# A nanobody against ribonuclease VapC

VapC is a bacterial ribonuclease, best known as the toxin of a toxin–antitoxin pair.

Target sequence: MRKQGRSLPDTNAIVRYLVSDDPALHAKAKDFFDEVKRGDIKAVILESVVAECIYVLTKIYKVPRDKAAESLTNLLHYRGIANDDRQELIRALSLFSERGIDIVDCILYAKATAVAGDRLFTFDGDLQKLLKRAKSTEQVN

Starting nanobody (VHH): EVQLVESGGGLVQAGGSLRLSCVASGITFGSNGMAWYRQPPGNERDWVATIFGDATSYADSVKGRFTVSRDNAKNTLYLQMNSLEPEDTATYYCWDAGNEIWGQGTLVTVSS

Co-folded model of the target and the binder:
């Protein structure tokens, strides 16, 4: 049985899909992501692309943080999303929505807390506080 | 061809209100993201407000005074401007993220 190849949409494809709901304006992007949504195409959205999408939506287009995070989280739930790190990215987007922490730091935190024994090396006091609280919660279980 | 046409600008006394409109022609107004910008005389174009889906965001200088909304059935974006100050004097531009196009602008002058 042949393995199905995976598509790697870039930031521009994702942003155009998210900022327009008019099929005539962005028909190719809509067609592609509709296929991903149904699971007809497998896609991987790289973490660097997730971070860039957040930057464009919030800093360029001035979309509220929670709505930018919600839009990408919904996309990451599409059936055809084949990211190995899908859950880490979803957790990072949830943290980004809740806090005033930049998306790269949210991704670092989510990945550092996904595997017991992994450590985040940081000088950021806010991330250090988050890591301490996360380890206290893990110890209660 | 897609065009955005702003209207509703004019001269208003400080403390007054204006409602700006931006009408799209040449397409159905279906973009998920639209925004208002303004360019004060002799200055750069500044962001004012964004609407994305049902969510809105505002520059700190206009929070609580300005409200962005849209009516997709009329292909119209609105900016309700209350408690206007002389610092709000600018040409106001509508921007559509989906087509990446600007309107021609409408001048708002707030007198003291």
């Amino acid at each position: 049985m042949r393995k199905q190849g995976r598509s790697l949409p870039d930031t521009n494809a994702i942003v155009r899909y998210l900022v327009s709901d008019d099929p005539a304006l962005h028909a190719k992007a809509k067609d592609f992501f509709d296929e991903v949504k149904r699971g007809d195409i497998k896609a991987v959205i790289l973490e660097s692309v997730v971070a860039e999408c957040i930057y464009v939506l919030t800093k360029i287009y001035k979309v509220p943080r929670d709505k930018a995070a919600e839009s990408l989280t919904n996309l990451l739930h599409y059936r055809g999303i084949a990211n190995d790190d899908r859950q880490e990215l979803i957790r990072a987007l949830s943290l980004f929505s809740e806090r005033g922490i930049d998306i790269v730091d949210c991704i670092l935190y989510a990945k550092a807390t996904a595997v017991a024994g992994d450590r985040l090396f940081t000088f950021d006091g806010d991330l250090q506080k988050l890591l301490k609280r996360a380890k206290s919660t893990e110890q209660v279980n | 061809e897609v065009q955005l046409v702003e209207s509703g600008g004019g001269l208003v006394q400080a403390g007054g209100s204006l409602r700006l409109s931006c009408v799209a022609s040449g397409i159905t107004f279906g973009s998920n993201g639209m925004a208002w910008y303004r360019q004060p005389p002799g200055n750069e174009r500044d962001w004012v407000a964004t609407i994305f889906g049902d969510a809105t965001s505002y520059a700190d200088s206009v929070k609580g005074r300005f409200t962005v909304s849209r009516d997709n059935a009329k292909n119209t974006l609105y900016l309700q401007m209350n408690s206007l100050e002389p610092e709000d004097t600018a040409t106001y531009y509508c921007w559509d993220a989906g087509n990446e196009i600007w309107g021609q602008g409408t001048l708002v002058t707030v007198s003291s």

The site spans two stretches of VapC. One runs from helical Leu18 and Val19 into a loop carrying Ser20, acidic Asp21 and Asp22, Ala24, Leu25 and His26. The other includes helical Ile60 and Tyr61, the Lys62–Val63–Pro64 loop, and helical Lys67 and Ser71.

All structures and outcomes here are computed predictions, with no affinity measurements behind them. Residues are numbered sequentially along each chain, not by an antibody scheme. Each candidate carries substitutions in the nanobody and is compared with the baseline, the best design so far. The first baseline is the starting sequence, which has no reliably predicted binding pose.

## CDR1 and its neighbouring loops

Phe52→Ser, in CDR2, ranks lower than the start. A small polar side chain replaces an aromatic ring, but neither version settles convincingly on the target, so contacts cannot explain the difference. Phe52 stays.

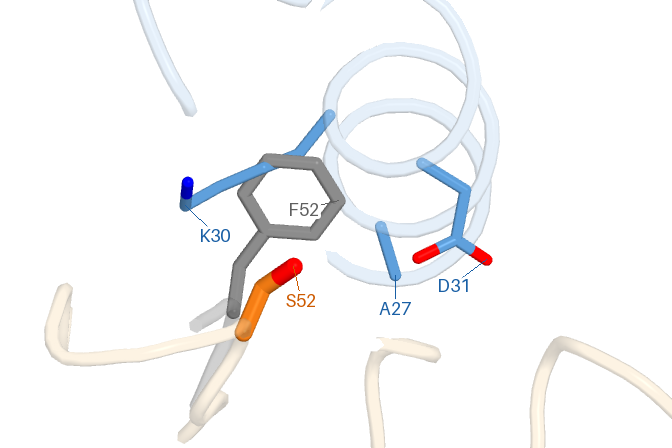
Phe52→Ser near target Ala27, Lys30 and Asp31, with the old binder laid onto the new pose (in close-ups, old side chains are gray, new ones orange and target residues blue). Here and below, any dashes link polar atoms that lie close in one sampled model; some don't hold up in repeat predictions, and the text doesn't count them.

Asn32→Gly, in CDR1, is a far better predicted binder and becomes the baseline. A well-defined pose appears, with the Gly32 backbone hydrogen-bonded to target Asp21. Glycine has no side chain and tolerates unusual backbone angles, so it probably lets CDR1 lie close against the acidic loop.

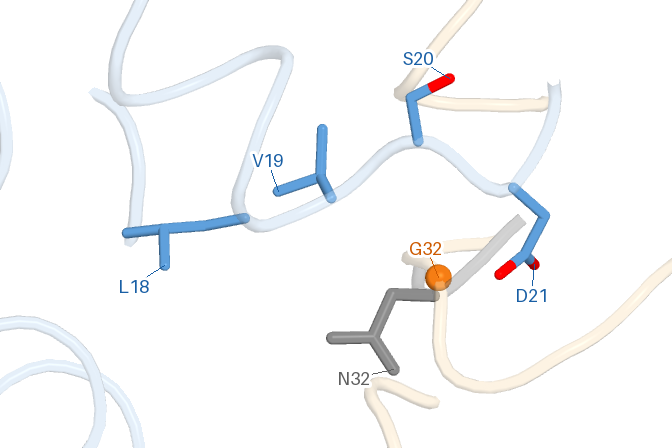
Asn32→Gly beside target Leu18, Val19, Ser20 and Asp21.

Ser31→Lys/Gly32→Asn/Thr50→Lys ranks far lower and is discarded. In the baseline, the backbones of 31 and 32 bond to target Asp21, while Thr50 in CDR2 bonds to the backbone of target Tyr61 and rests against Lys62. The candidate has no reliable pose. Restoring Asn32 is a plausible cause, though either new lysine could contribute.

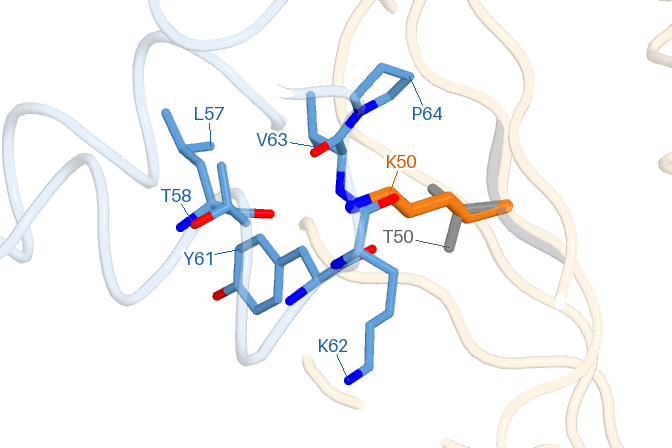
Thr50→Lys near target Tyr61, Lys62, Val63 and Pro64, with the variant laid onto the earlier design's pose.

Phe29→Ile/Gly32→Ala/Glu100→Asn is expected to reduce affinity sharply, so the baseline holds. Again the pose becomes uncertain. Phe29 only grazes target Asp21 in the baseline, but Gly32 bonds to it, and Glu100 in CDR3 makes a salt bridge with target Arg16 and a hydrogen bond to Tyr61. Crowding at 32 and the lost charge at 100 are both possible explanations.

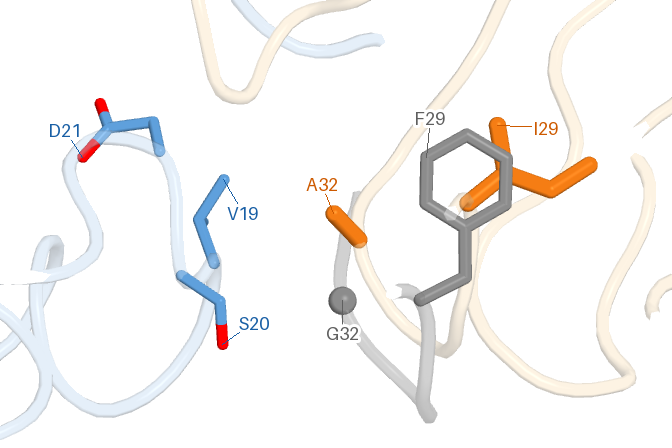
Gly32→Ala and Phe29→Ile beside target Val19, Ser20 and Asp21.

With Gly33→Val, the modelled interaction gets much stronger, and the substitution is carried forward. This CDR1 position keeps its backbone-to-backbone hydrogen bond with target Val19 and adds side-chain contact with Val19, Tyr61 and Val63. Valine seems to fill a hydrophobic hollow between the site's two stretches. Elsewhere, the binder's Phe52 trades target Val19 for Ser71, and its Glu100 loses the bond to Tyr61.

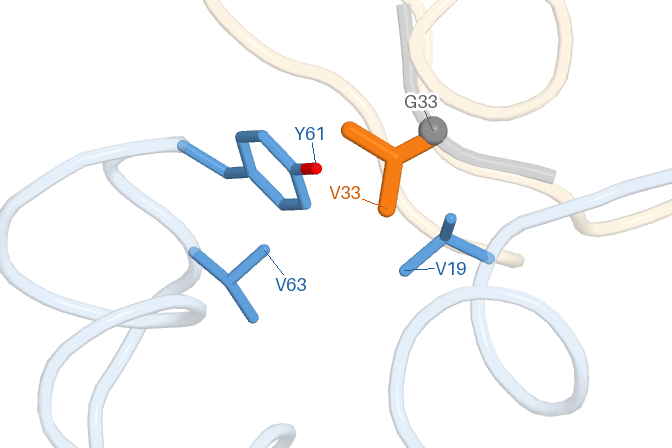
Gly33→Val among target Val19, Tyr61 and Val63.

Gly30→Ser ranks about level with the baseline and is not adopted. Serine keeps this CDR1 position's backbone bond to target Asp21 and adds another through its hydroxyl. Such a bond may gain little if it merely replaces bonds to water.

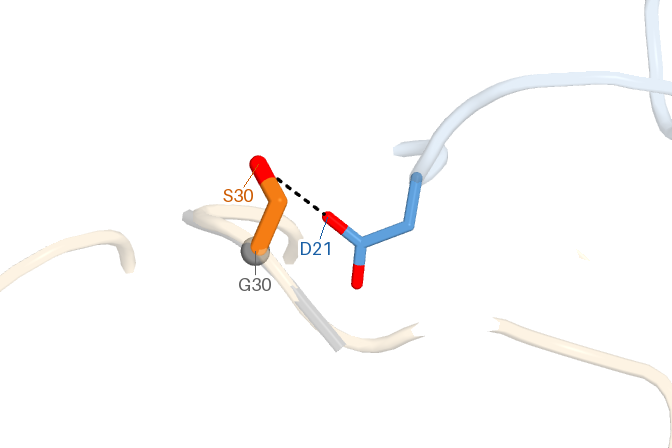
Gly30→Ser beside target Asp21.

Phe29→Asn/Ala97→Tyr/Asn99→Arg is a poorer predicted binder and is dropped. Asn29 sits against target Asp21 and bonds to its backbone. In CDR3, Arg99 keeps contact with target Leu25 and adds a salt bridge to Asp22, while Tyr97 bonds to the backbone of Ile60 and still touches Tyr61, but loses alanine's contact with Val19. The binder's Ile27 also leaves both aspartates, and its Phe52 leaves Leu18. The new polar contacts apparently fail to repay the lost packing.

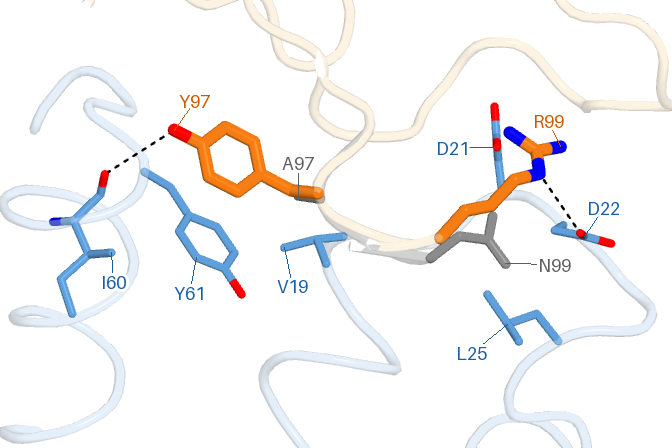
Asn99→Arg and Ala97→Tyr near target Val19, Asp22, Leu25, Ile60 and Tyr61.

Ser31→Asn leaves predicted binding essentially unchanged, and serine stays. Both residues reach target Asp21 through the backbone, which probably explains why swapping these small polar side chains matters so little.

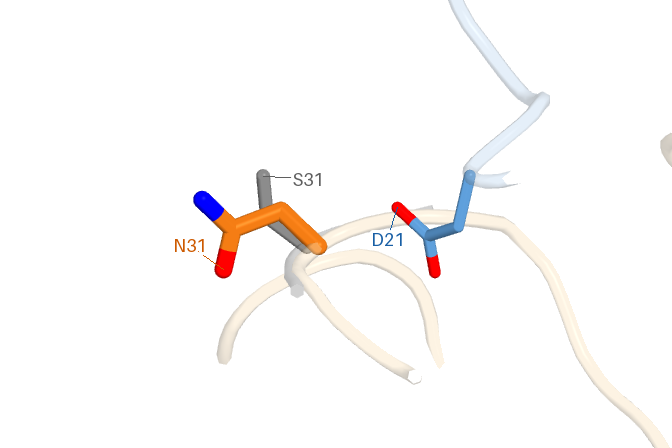
Ser31→Asn beside target Asp21.

## CDR3 and CDR2 across the site

Ala97→Lys is predicted to diminish binding greatly and is rejected. Alanine touches target Val19 and Tyr61, whereas lysine retains only Tyr61. The binder's Val33 also loses Tyr61 and Val63, suggesting that a long, charged side chain unsettles the hydrophobic centre of the interface.

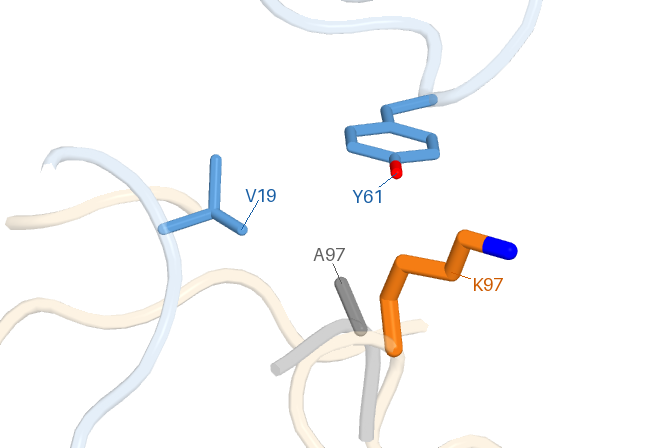
Ala97→Lys beside target Val19 and Tyr61.

Ser57→Ala, in CDR2, ranks lower, so serine is retained. Both touch target Pro64, but only serine hydrogen-bonds to the backbone of Lys62. Since the substitution removes just the hydroxyl, that bond probably has real value.

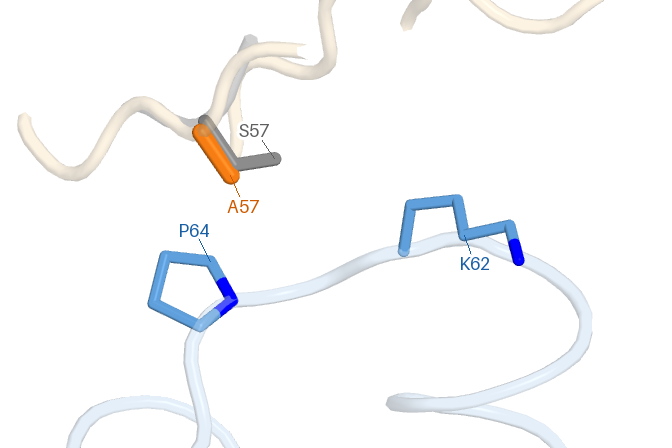
Ser57→Ala beside target Lys62 and Pro64.

Gly98→Lys, in CDR3, makes a far poorer predicted binder and is set aside. Lysine reaches target Ser20 and Leu25 and forms a salt bridge with Asp21, but glycine's backbone bond to His26 disappears. The binder's Ile27 loses both aspartates, and its Phe52 loses Ser71. Complementary charge seems not to compensate for disturbing the fit.

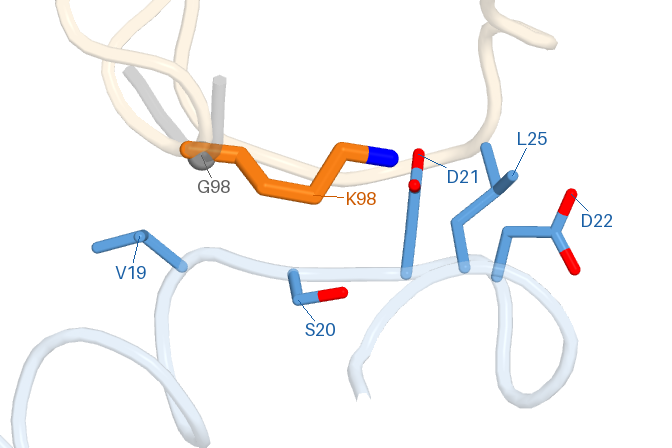
Gly98→Lys near target Ser20, Asp21, Asp22 and Leu25.

Gly98→Phe also weakens the modelled interaction, leaving glycine in place. The ring meets target Arg16, Val19, Ser20 and Leu25, yet the backbone bond to His26 is again lost. Three binder contacts go too: Ile27 with Asp21, Ala97 with Val19, and Asn99 with Leu25. Bulk here seems to displace its neighbours.

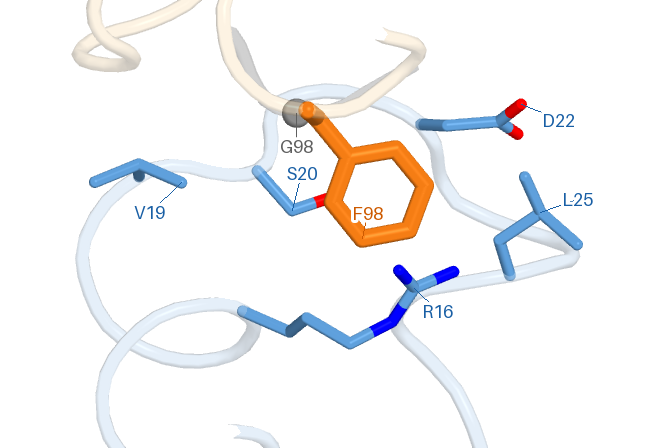
Gly98→Phe near target Arg16, Val19, Ser20 and Leu25.

## Around the Asp21–His26 loop

Gly26→Asp, in CDR1, makes no real difference to the ranking and is not kept. Neither residue holds a lasting contact with the target, consistent with a position outside the interface.

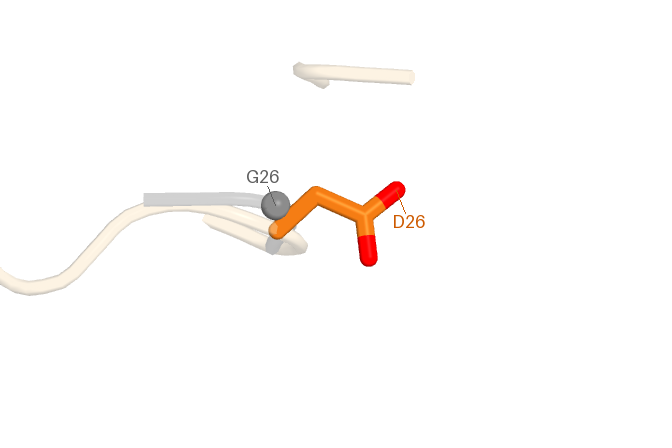
Gly26→Asp, with no target residue close enough to be drawn.

Gly26→Lys/Ile27→Leu/Gly98→Tyr is expected to reduce affinity, so the baseline stands. Lys26 only brushes target Leu25, and Leu27 exchanges isoleucine's contact with both aspartates for glancing touches on Asp22 and Leu25. Tyr98 contacts target Arg16, Val19, Ser20, Leu25 and His26, bonding to the last through both its backbone and side chain, while the binder's Asn99 loses Leu25. The result fits a preference for glycine at 98, although the substitutions cannot be separated.

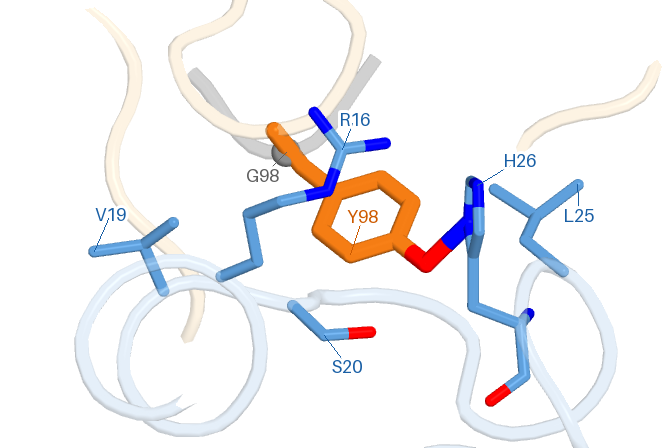
Gly98→Tyr near target Arg16, Val19, Ser20, Leu25 and His26.

Ile27→Met is about as good a predicted binder as the baseline, which keeps isoleucine. Contact with target Asp21 and Asp22 dwindles to a light touch on Asp21. Hydrophobic packing against these charged residues probably contributes little, so its loss is unlikely to be the main problem in earlier candidates.

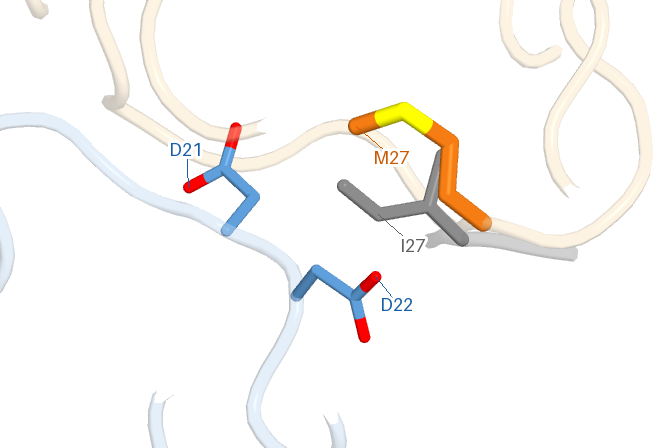
Ile27→Met beside target Asp21 and Asp22.

Phe29→Ile/Trp95→Phe/Asn99→Tyr is predicted to boost binding and becomes the baseline. Ile29 makes no persistent target contact, and Phe95 in CDR3 preserves tryptophan's contact with target Tyr61. Tyr99 lies against both Asp22 and Leu25, where asparagine reaches only Leu25. The binder's Thr28 gains a backbone bond to Asp22, and its Glu100 regains the bond to Tyr61. Meanwhile Asp21 loses its contact with binder Ile27 and its bonds from Gly30 and Gly32. The broader tyrosine surface may help, but the gain belongs to the three substitutions together.

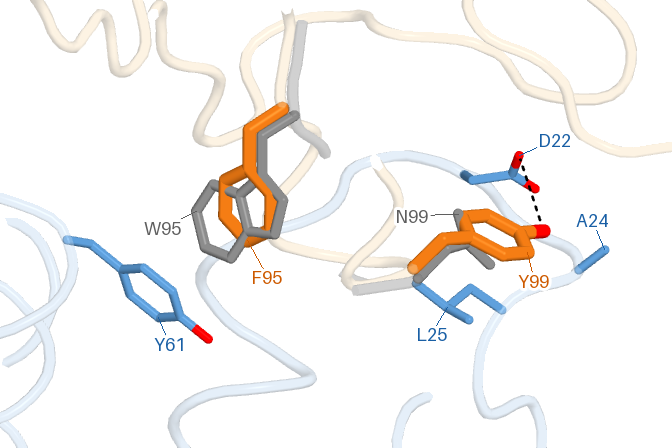
Asn99→Tyr and Trp95→Phe near target Asp22, Ala24, Leu25 and Tyr61.

## The Tyr61–Lys67 face

Gly26→Arg/Ser57→Lys/Ala97→Ile ranks far lower and is not carried forward. Arg26 loses the faint contact with target Asp22 that glycine has in this baseline. Lys57 keeps target Pro64 but gives up the bond to the Lys62 backbone. Ile97 still touches Val19 and Tyr61, yet the binder's Val33, Phe95 and Glu100 all lose their interactions with Tyr61. Crowding at 97 and the missing hydroxyl at 57 would both agree with earlier results.

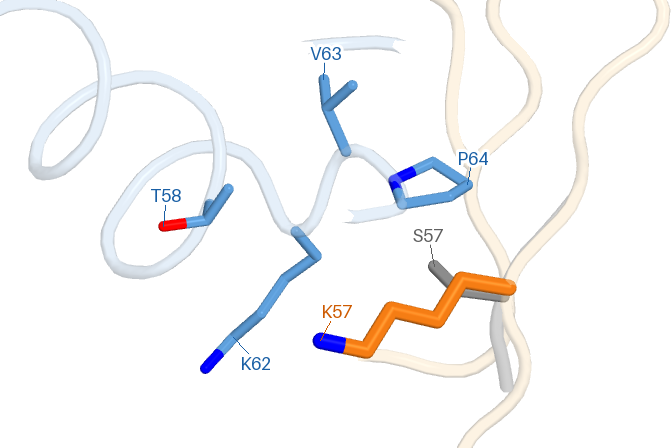
Ser57→Lys near target Thr58, Lys62, Val63 and Pro64.

With Phe52→Leu, the modelled interaction gets weaker, and phenylalanine stays. Leucine keeps contact with target Val63 and Lys67 but no longer reaches Leu18, and the binder's Ala55 loses Pro64. The larger ring appears better able to span this patch.

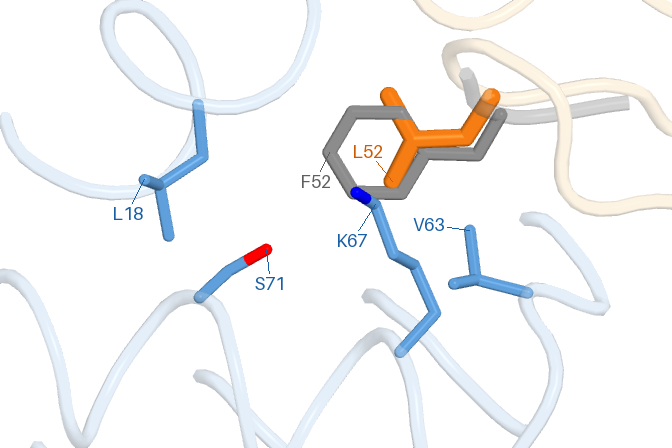
Phe52→Leu among target Leu18, Val63, Lys67 and Ser71.

## What the site favors

The best design combines Phe29→Ile/Asn32→Gly/Gly33→Val/Trp95→Phe/Asn99→Tyr. It ranks far higher than the start, and its interface is predicted with confidence.

Final sequence: EVQLVESGGGLVQAGGSLRLSCVASGITIGSGVMAWYRQPPGNERDWVATIFGDATSYADSVKGRFTVSRDNAKNTLYLQMNSLEPEDTATYYCFDAGYEIWGQGTLVTVSS

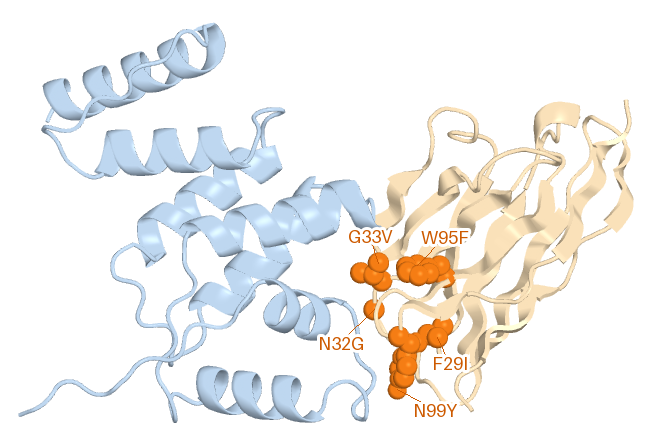
The final complex, with the target pale blue, the binder pale orange and side chains that differ from the start shown as orange spheres.

The predictions favor a closely fitted hydrophobic centre on target Val19, Tyr61 and Val63, supplied by the binder's Val33, small Ala97 and an aromatic residue at 95. Beside it, Phe52 spans target Leu18, Val63 and Lys67. Binder Thr50 and Ser57 offer short hydroxyl side chains to the target backbone at Tyr61 and Lys62, and Glu100 bonds to Tyr61. Framework Trp47 and CDR2 Ala55 complete this face, against target Lys62 and against Pro64 and Lys67, respectively.

At the acidic loop, the predictions favor backbone hydrogen bonds, from binder Thr28 to Asp22 and from Ser31 to Asp21, with Tyr99 covering Asp22 and Leu25. Glycine is preferred at binder positions 32 and 98, even though the backbone bonds first seen there do not persist in the best design. Positions 26, 27, 30 and 31 tolerate the single substitutions tried.

The changes to avoid are larger side chains at 97 and 98, a smaller one at 52, and loss of the hydroxyl at 57. Both candidates that add a salt bridge to the acidic loop rank lower, so on this target an extra contact appears worthwhile only if the central fit survives.